# A helical minibinder on an ascorbate-specific EIIA protein

## The starting design and how it sits

The starting design was a 64-residue minibinder that laid its second and third helices against the ascorbate-specific PTS system EIIA component from Levilactobacillus. Every structure and binding change described here came from a computer model judging predicted interfaces, with nothing measured.

Target: MLETLLTPQTVQVRQAGHLDWKEAIKQAASPLLTTGKVEQSYVDAMINVVEKNGPFINIGPHIALAHARPENGVNEMSMALMKVDPAINLVSEDHPITLFFVLAASDNTKHLEALQELVLKLQDADSFARMEKATTVEELVNEFRGVEK

Starting design: DEKEELKELGKEIIDEYDLSEEEFNEYIKKMIEIQKNSDDEEIFELIEGIIIKLIKIFLFRKYQ

Backbone model:
């Protein structure tokens, strides 16, 4: 599943520049917006949930998973990833993020299956270390391909 | 009912323990099977909440 969703078209590597965390979520989701996979209302919903509930989307060290409900504006099952350097603080300095994942699931089962596959990749310590060191889109995309060494 | 069983299971998993990687993966798999058999949005919300909390606990513990 993830290898079809995280492609050179949906994965970005960027300098953080002056992006704050709201702009980071918008930028991470931009490939999904421009290809019609999600509506602007979905991006707004992801930001609003963090504004309302705090940085709960910080699911691991330097990792955020932005997501909302399919009725907020998902047109097609999709996912995006933006790696930034240096880290952007999600809400506060206690939540530095370098990997911004965006999940747009078309249904509840696919939503949970995507979470499962994501955590399987992130729990592999060698894969996680390579993602943290990656400086190119291809390096990141390769972590989600089922490639034998 | 199913909702109360899920709330108790989630609390039991989260409160009691130092999950191995294998146990963590099995609980995620079990939760997804429960969701596949339900159309109830409240069941989905409970399961998703449990899974997100488990992921956070596991990844932060694993990587300090």

Both binder helices ran along a target helix carrying L112, L115, V119 and Q123. At one end, binder E45 formed a salt bridge with target R69, and binder F44 lay against target N108, H111 and L112. At the other, binder F60 covered the target loop from N58 to P61, while binder Y63 reached target F128.

Mutations always refer to the binder. Each mutant was built from and compared with the reference, the best design up to that point.

## The far end of helix 3 and its neighbours

The first mutant combined E21→D + I32→T + I52→K + F60→Y, and predicted binding was weaker. The shorter D21 lost hold of target Q123, and T32 only grazed target L112 and Q116. K52 exchanged packing on target L115 for a hydrogen bond to target H67, while Y60 hydrogen-bonded to the target loop but left its I59. The new polar contacts may not have repaid the lost packing, though no single mutation could be blamed.

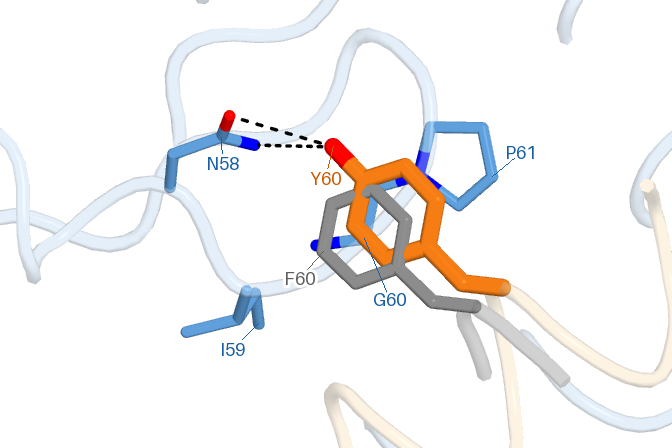
F60→Y beside target N58, I59, G60 and P61, with the old side chain in gray, the new one in orange and target residues in blue. These views use one predicted model apiece and draw its polar contacts as dashes; the text goes by what most predictions agree on, which may be fewer bonds.

K29→A + K56→L + F60→G + Y63→V was predicted to destabilize the complex greatly. The mutant could not be placed on the target with confidence, so its contacts were unknown. Removing the rings that had covered the target loop and F128 was a plausible cause, but the lysines changed too.

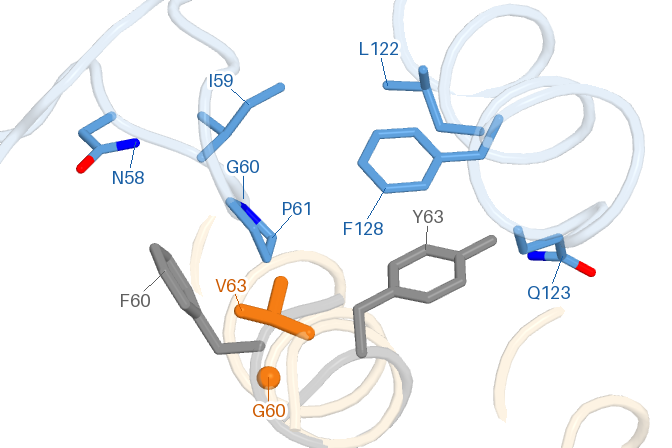
Y63→V and F60→G laid onto the reference pose, with target N58 to P61, L122, Q123 and F128.

## The middle of helix 3

With I55→F, predicted binding weakened. The isoleucine had sat against target I59 and V119, and the ring kept both while adding target L115. Touching more of the target was therefore no guarantee of improvement. Perhaps the rigid ring fitted the space less comfortably.

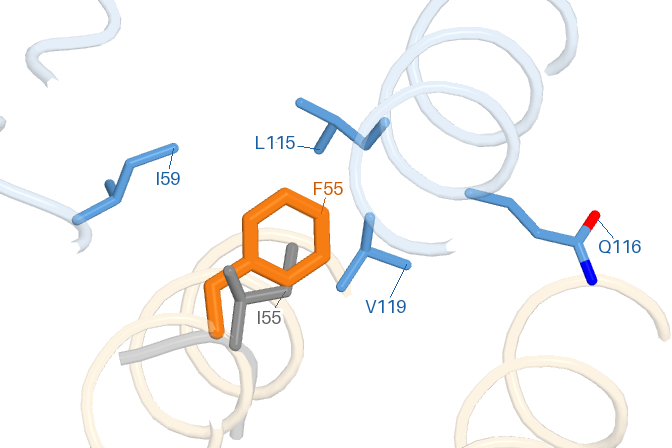
I55→F among target I59, L115, Q116 and V119.

I55→M left predicted binding about the same. The flexible methionine stayed on target V119 but left target I59, and binder E48 lost its hydrogen bond to target H111. Those losses carried no evident cost here, and the starting design remained the reference.

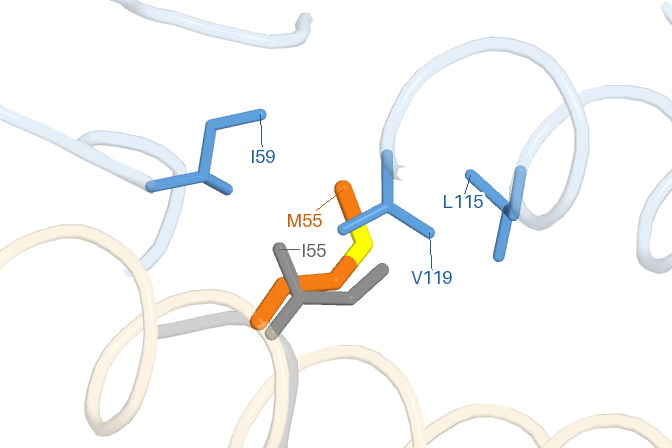
I55→M beside target I59, L115 and V119.

## Along helices 2 and 3

Q35→H was predicted to stabilize the complex. The glutamine had touched only target L112. The histidine also packed against target N108 and T109, and hydrogen-bonded to both the side chain and backbone of T109. A flat ring with polar nitrogens probably suited this spot, where a leucine adjoins polar residues. Although binder I32 left target E113 and binder I51 left target L112, this mutant became the reference.

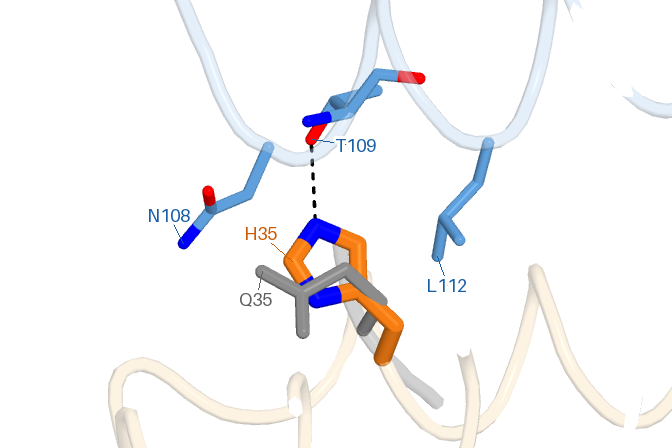
Q35→H next to target N108, T109 and L112.

Predicted binding fell with E21→P + E45→N + K56→R + F58→M. P21 hardly reached target Q123, and N45 reduced the salt bridge with target R69 to a hydrogen bond. Binder E48 also lost its bond to target H111. These losses may have outweighed a new bond from R56 to the backbone of target N58 and closer packing of M58 on target Q123.

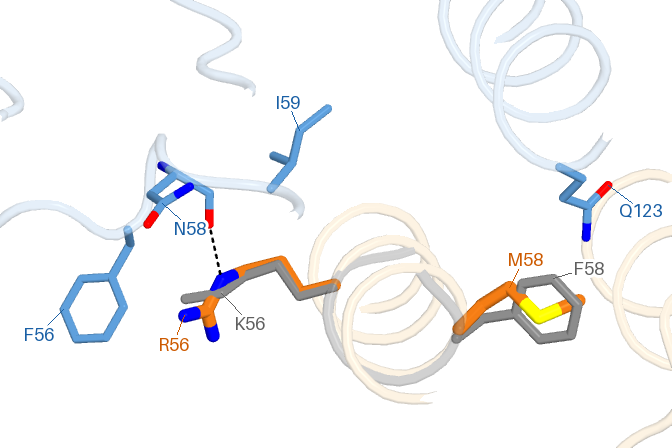
K56→R and F58→M with target F56, N58, I59 and Q123.

K29→H made no appreciable difference to predicted binding. Lysine and histidine alike only brushed target Q116, as expected at the edge of an interface, and the mutation was not kept.

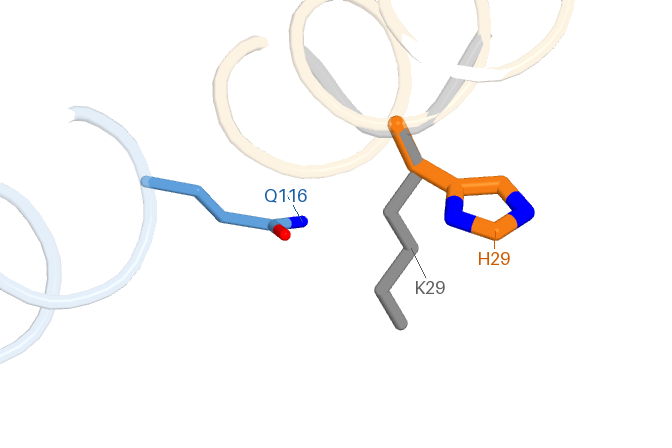
K29→H near target Q116.

After F44→M, predicted binding was much weaker. The phenylalanine had rested on target N108, H111 and L112, whereas methionine found no lasting contact. Binder H35 also lost its hydrogen bonds to target T109, and binder E41 lost the salt bridge it made with target R69 in the reference. Some packing appeared elsewhere, but the ring seemed to have braced this whole end of the interface.

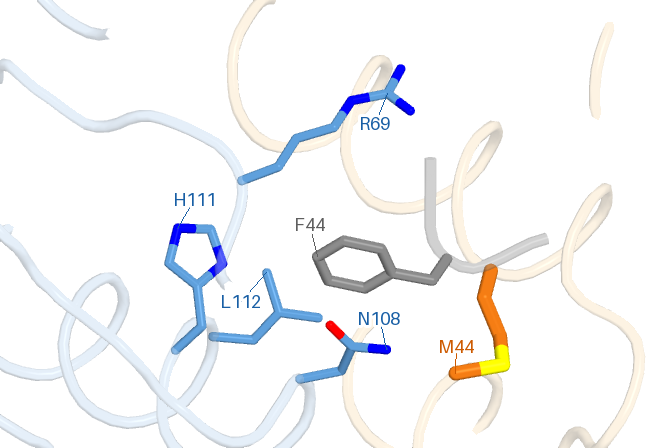
F44→M with target R69, N108, H111 and L112.

The combination E21→I + E41→M + I55→K + F60→L was predicted to destabilize the complex severely. No reliable binding pose emerged. The mutant removed the acid that paired with target R69, put a charge where isoleucine had met target I59 and V119, and took the ring off the target loop. Any of these could have contributed.

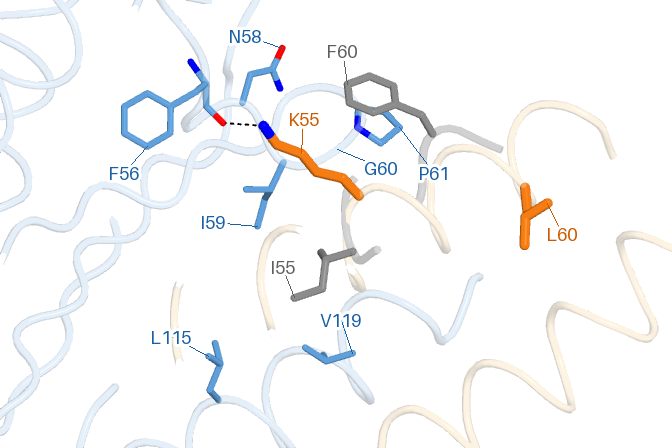
I55→K and F60→L with target F56, N58 to P61, L115 and V119.

## The second half of helix 3

K56→D made predicted binding much weaker. Aspartate still touched target I59, as lysine had, but binder I52 came away from target L115 and binder L59 from target G60. A short, negative side chain may have made a poor cover for isoleucine compared with lysine's long carbon stem. The contacts only partly explained so large a drop.

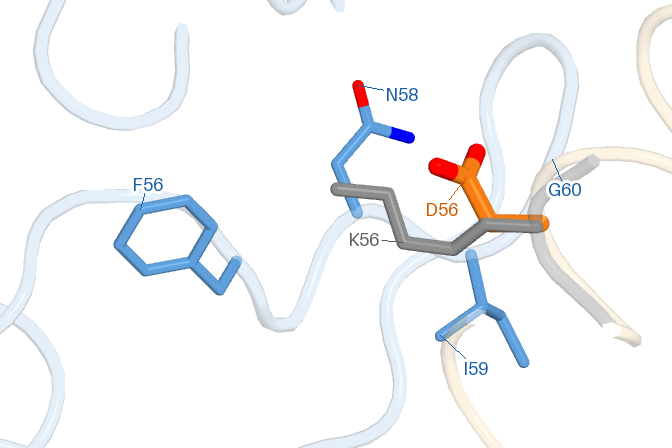
K56→D beside target F56, N58, I59 and G60.

For K62→Y, the prediction was a large destabilization of the complex. The lysine had packed against target Q123, while the tyrosine merely skimmed target Q123 and A125. Next door, binder Y63 lost its hydrogen bond to the backbone of Q123. Binder F24 and F58 gained contact with that glutamine, but the bulky ring may have unsettled the helix tip.

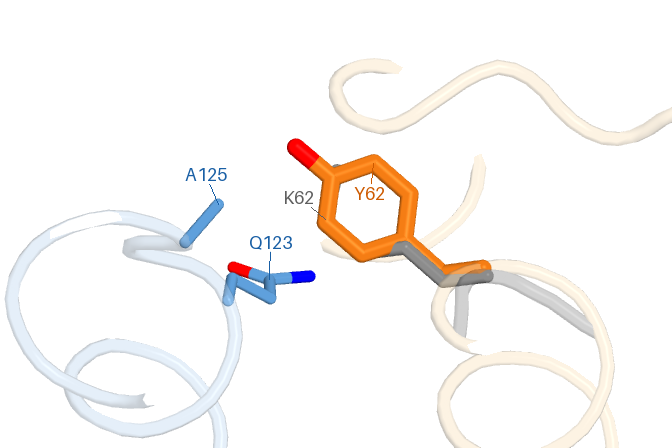
K62→Y near target Q123 and A125.

Predicted binding dropped sharply with Y63→K. The tyrosine had packed on target A125 and F128 and hydrogen-bonded to the backbone of target L122, Q123 and A125. Lysine touched target P61 and F128 but made none of those bonds, and binder F60 slipped off target N58. Binder K62 picked up a backbone bond to target Q123, apparently a poor substitute for a ring and hydroxyl that supplied packing and hydrogen bonding together.

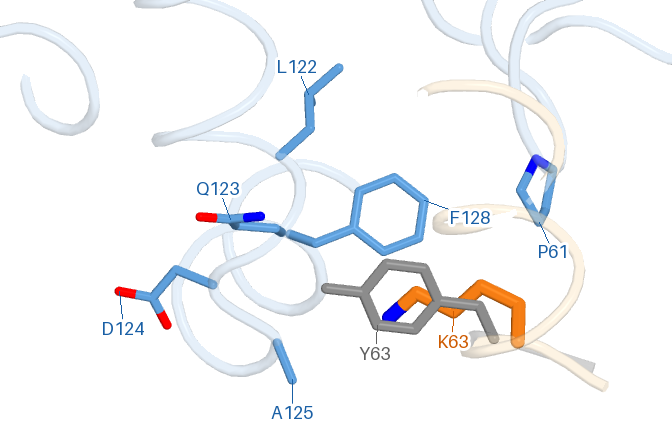
Y63→K with target P61, L122 to A125 and F128.

I55→M, now made in the reference carrying H35, gave weaker predicted binding. Methionine again kept target V119 and left target I59, and this time binder L59 also lost target G60. A mutation that was neutral in one background could thus be costly in another. Neither methionine nor phenylalanine had improved on the compact, branched isoleucine.

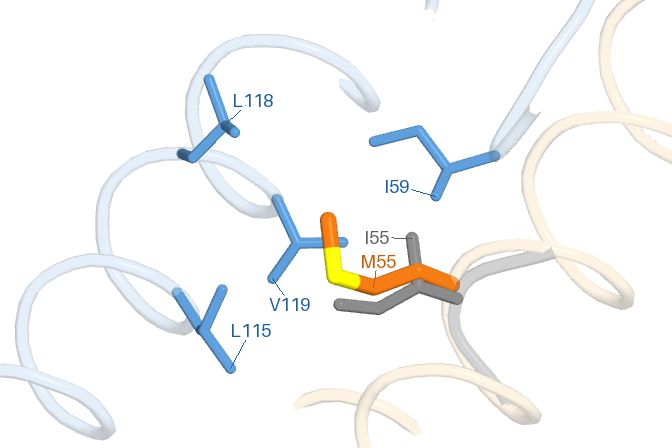
I55→M among target I59, L115, L118 and V119.

## The hydrophobic face and its margins

I32→V was predicted to destabilize the complex. Isoleucine had packed on target L112 and Q116, and valine, one carbon smaller, scarcely reached either. Binder L59 gained contact with target Q123, but the lost reach probably mattered more. The similarly sized threonine in the first mutant had fallen short in the same way.

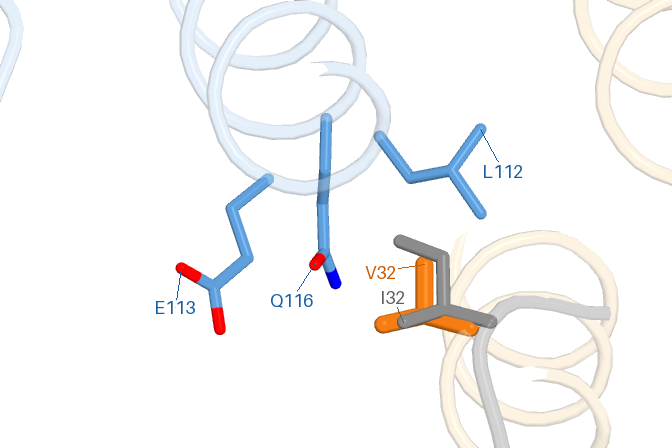
I32→V beside target L112, E113 and Q116.

K29→S + H35→S + I55→M + F60→N lowered predicted binding. S29 gained a hydrogen bond to target Q116, but S35 gave up the histidine's contacts with target N108 and T109. M55 again left target I59, and N60 made only faint contact with the target loop. The combined loss of packing was the likely cause.

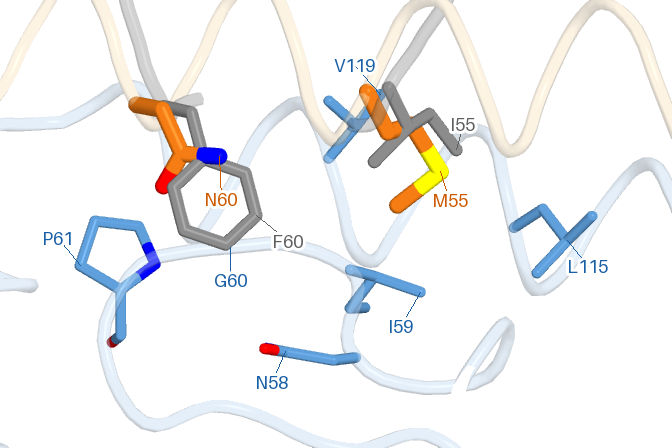
F60→N and I55→M with target N58 to P61, L115 and V119.

With F24→L + I47→V + I52→L + K53→Q, predicted binding was stronger. L24 touched target V119 more lightly than phenylalanine had. V47 and L52 stayed on target L112 and L115, respectively, and position 53 had no lasting contact before or after. Binder F58 gained packing on target Q123, while binder H35 lost its bond to the backbone of target T109. These contacts did not explain the gain or single out a mutation. All four were carried into the new reference.

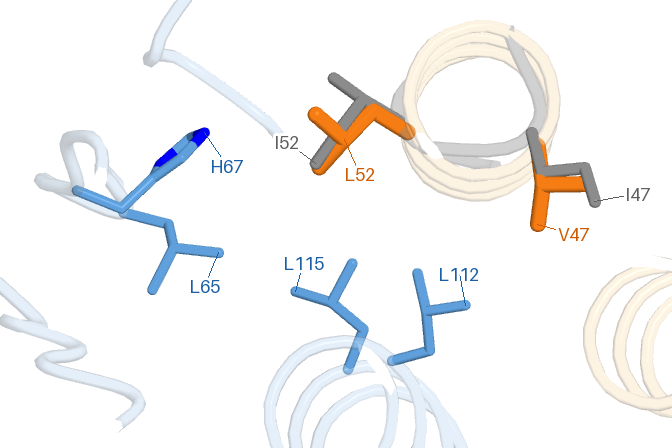
I52→L and I47→V with target L65, H67, L112 and L115.

R61→Y left predicted binding essentially unchanged. Neither side chain made steady contact with the target, so the reference was retained.

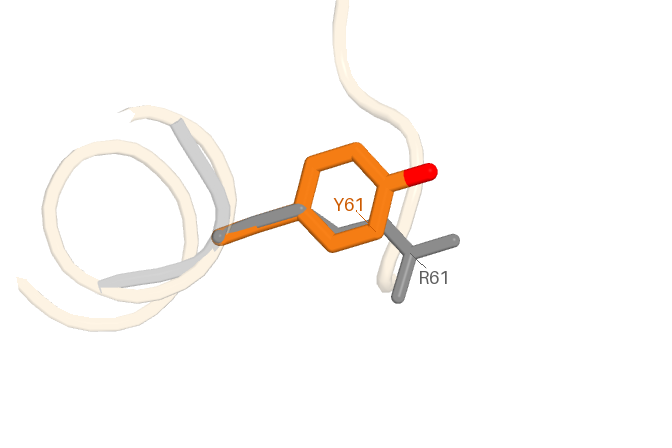
R61→Y, with no target residue close enough to be drawn.

## What this target wants

The best design overall carried F24→L + Q35→H + I47→V + I52→L + K53→Q. Its interface was modelled with confidence, and its predicted binding was stronger than that of the starting design.

Final design: DEKEELKELGKEIIDEYDLSEEELNEYIKKMIEIHKNSDDEEIFELVEGIILQLIKIFLFRKYQ

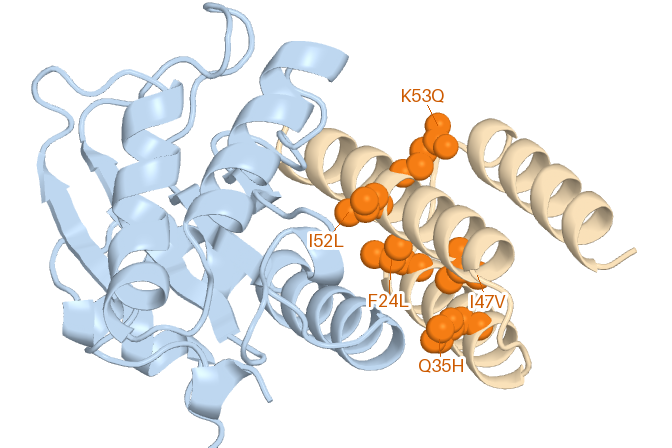
The final complex, with the target in pale blue, the binder in pale orange and the side chains that differ from the start as orange spheres.

The predictions favored a hydrophobic strip along target L112, L115, V119 and I59, with isoleucine at binder positions 32 and 55. Aliphatic side chains at binder 47, 51 and 52 completed it.

At one end, they favored binder F44 against target N108, H111 and L112, and a ring able to hydrogen-bond, H35, beside target T109. At the other, they favored binder Y63 against the target's backbone and F128, with lysines at binder 56 and 62. Binder F60 on the target loop and acidic E41 and E45 facing target R69 also seemed worth keeping, although they were changed only in combinations.

The predictions argued against shortening binder 32, enlarging 55, placing an acid at 56 or an aromatic at 62, and removing the rings at 44 and 63. Peripheral binder positions 29 and 61 tolerated the single mutations tried there, without any predicted gain.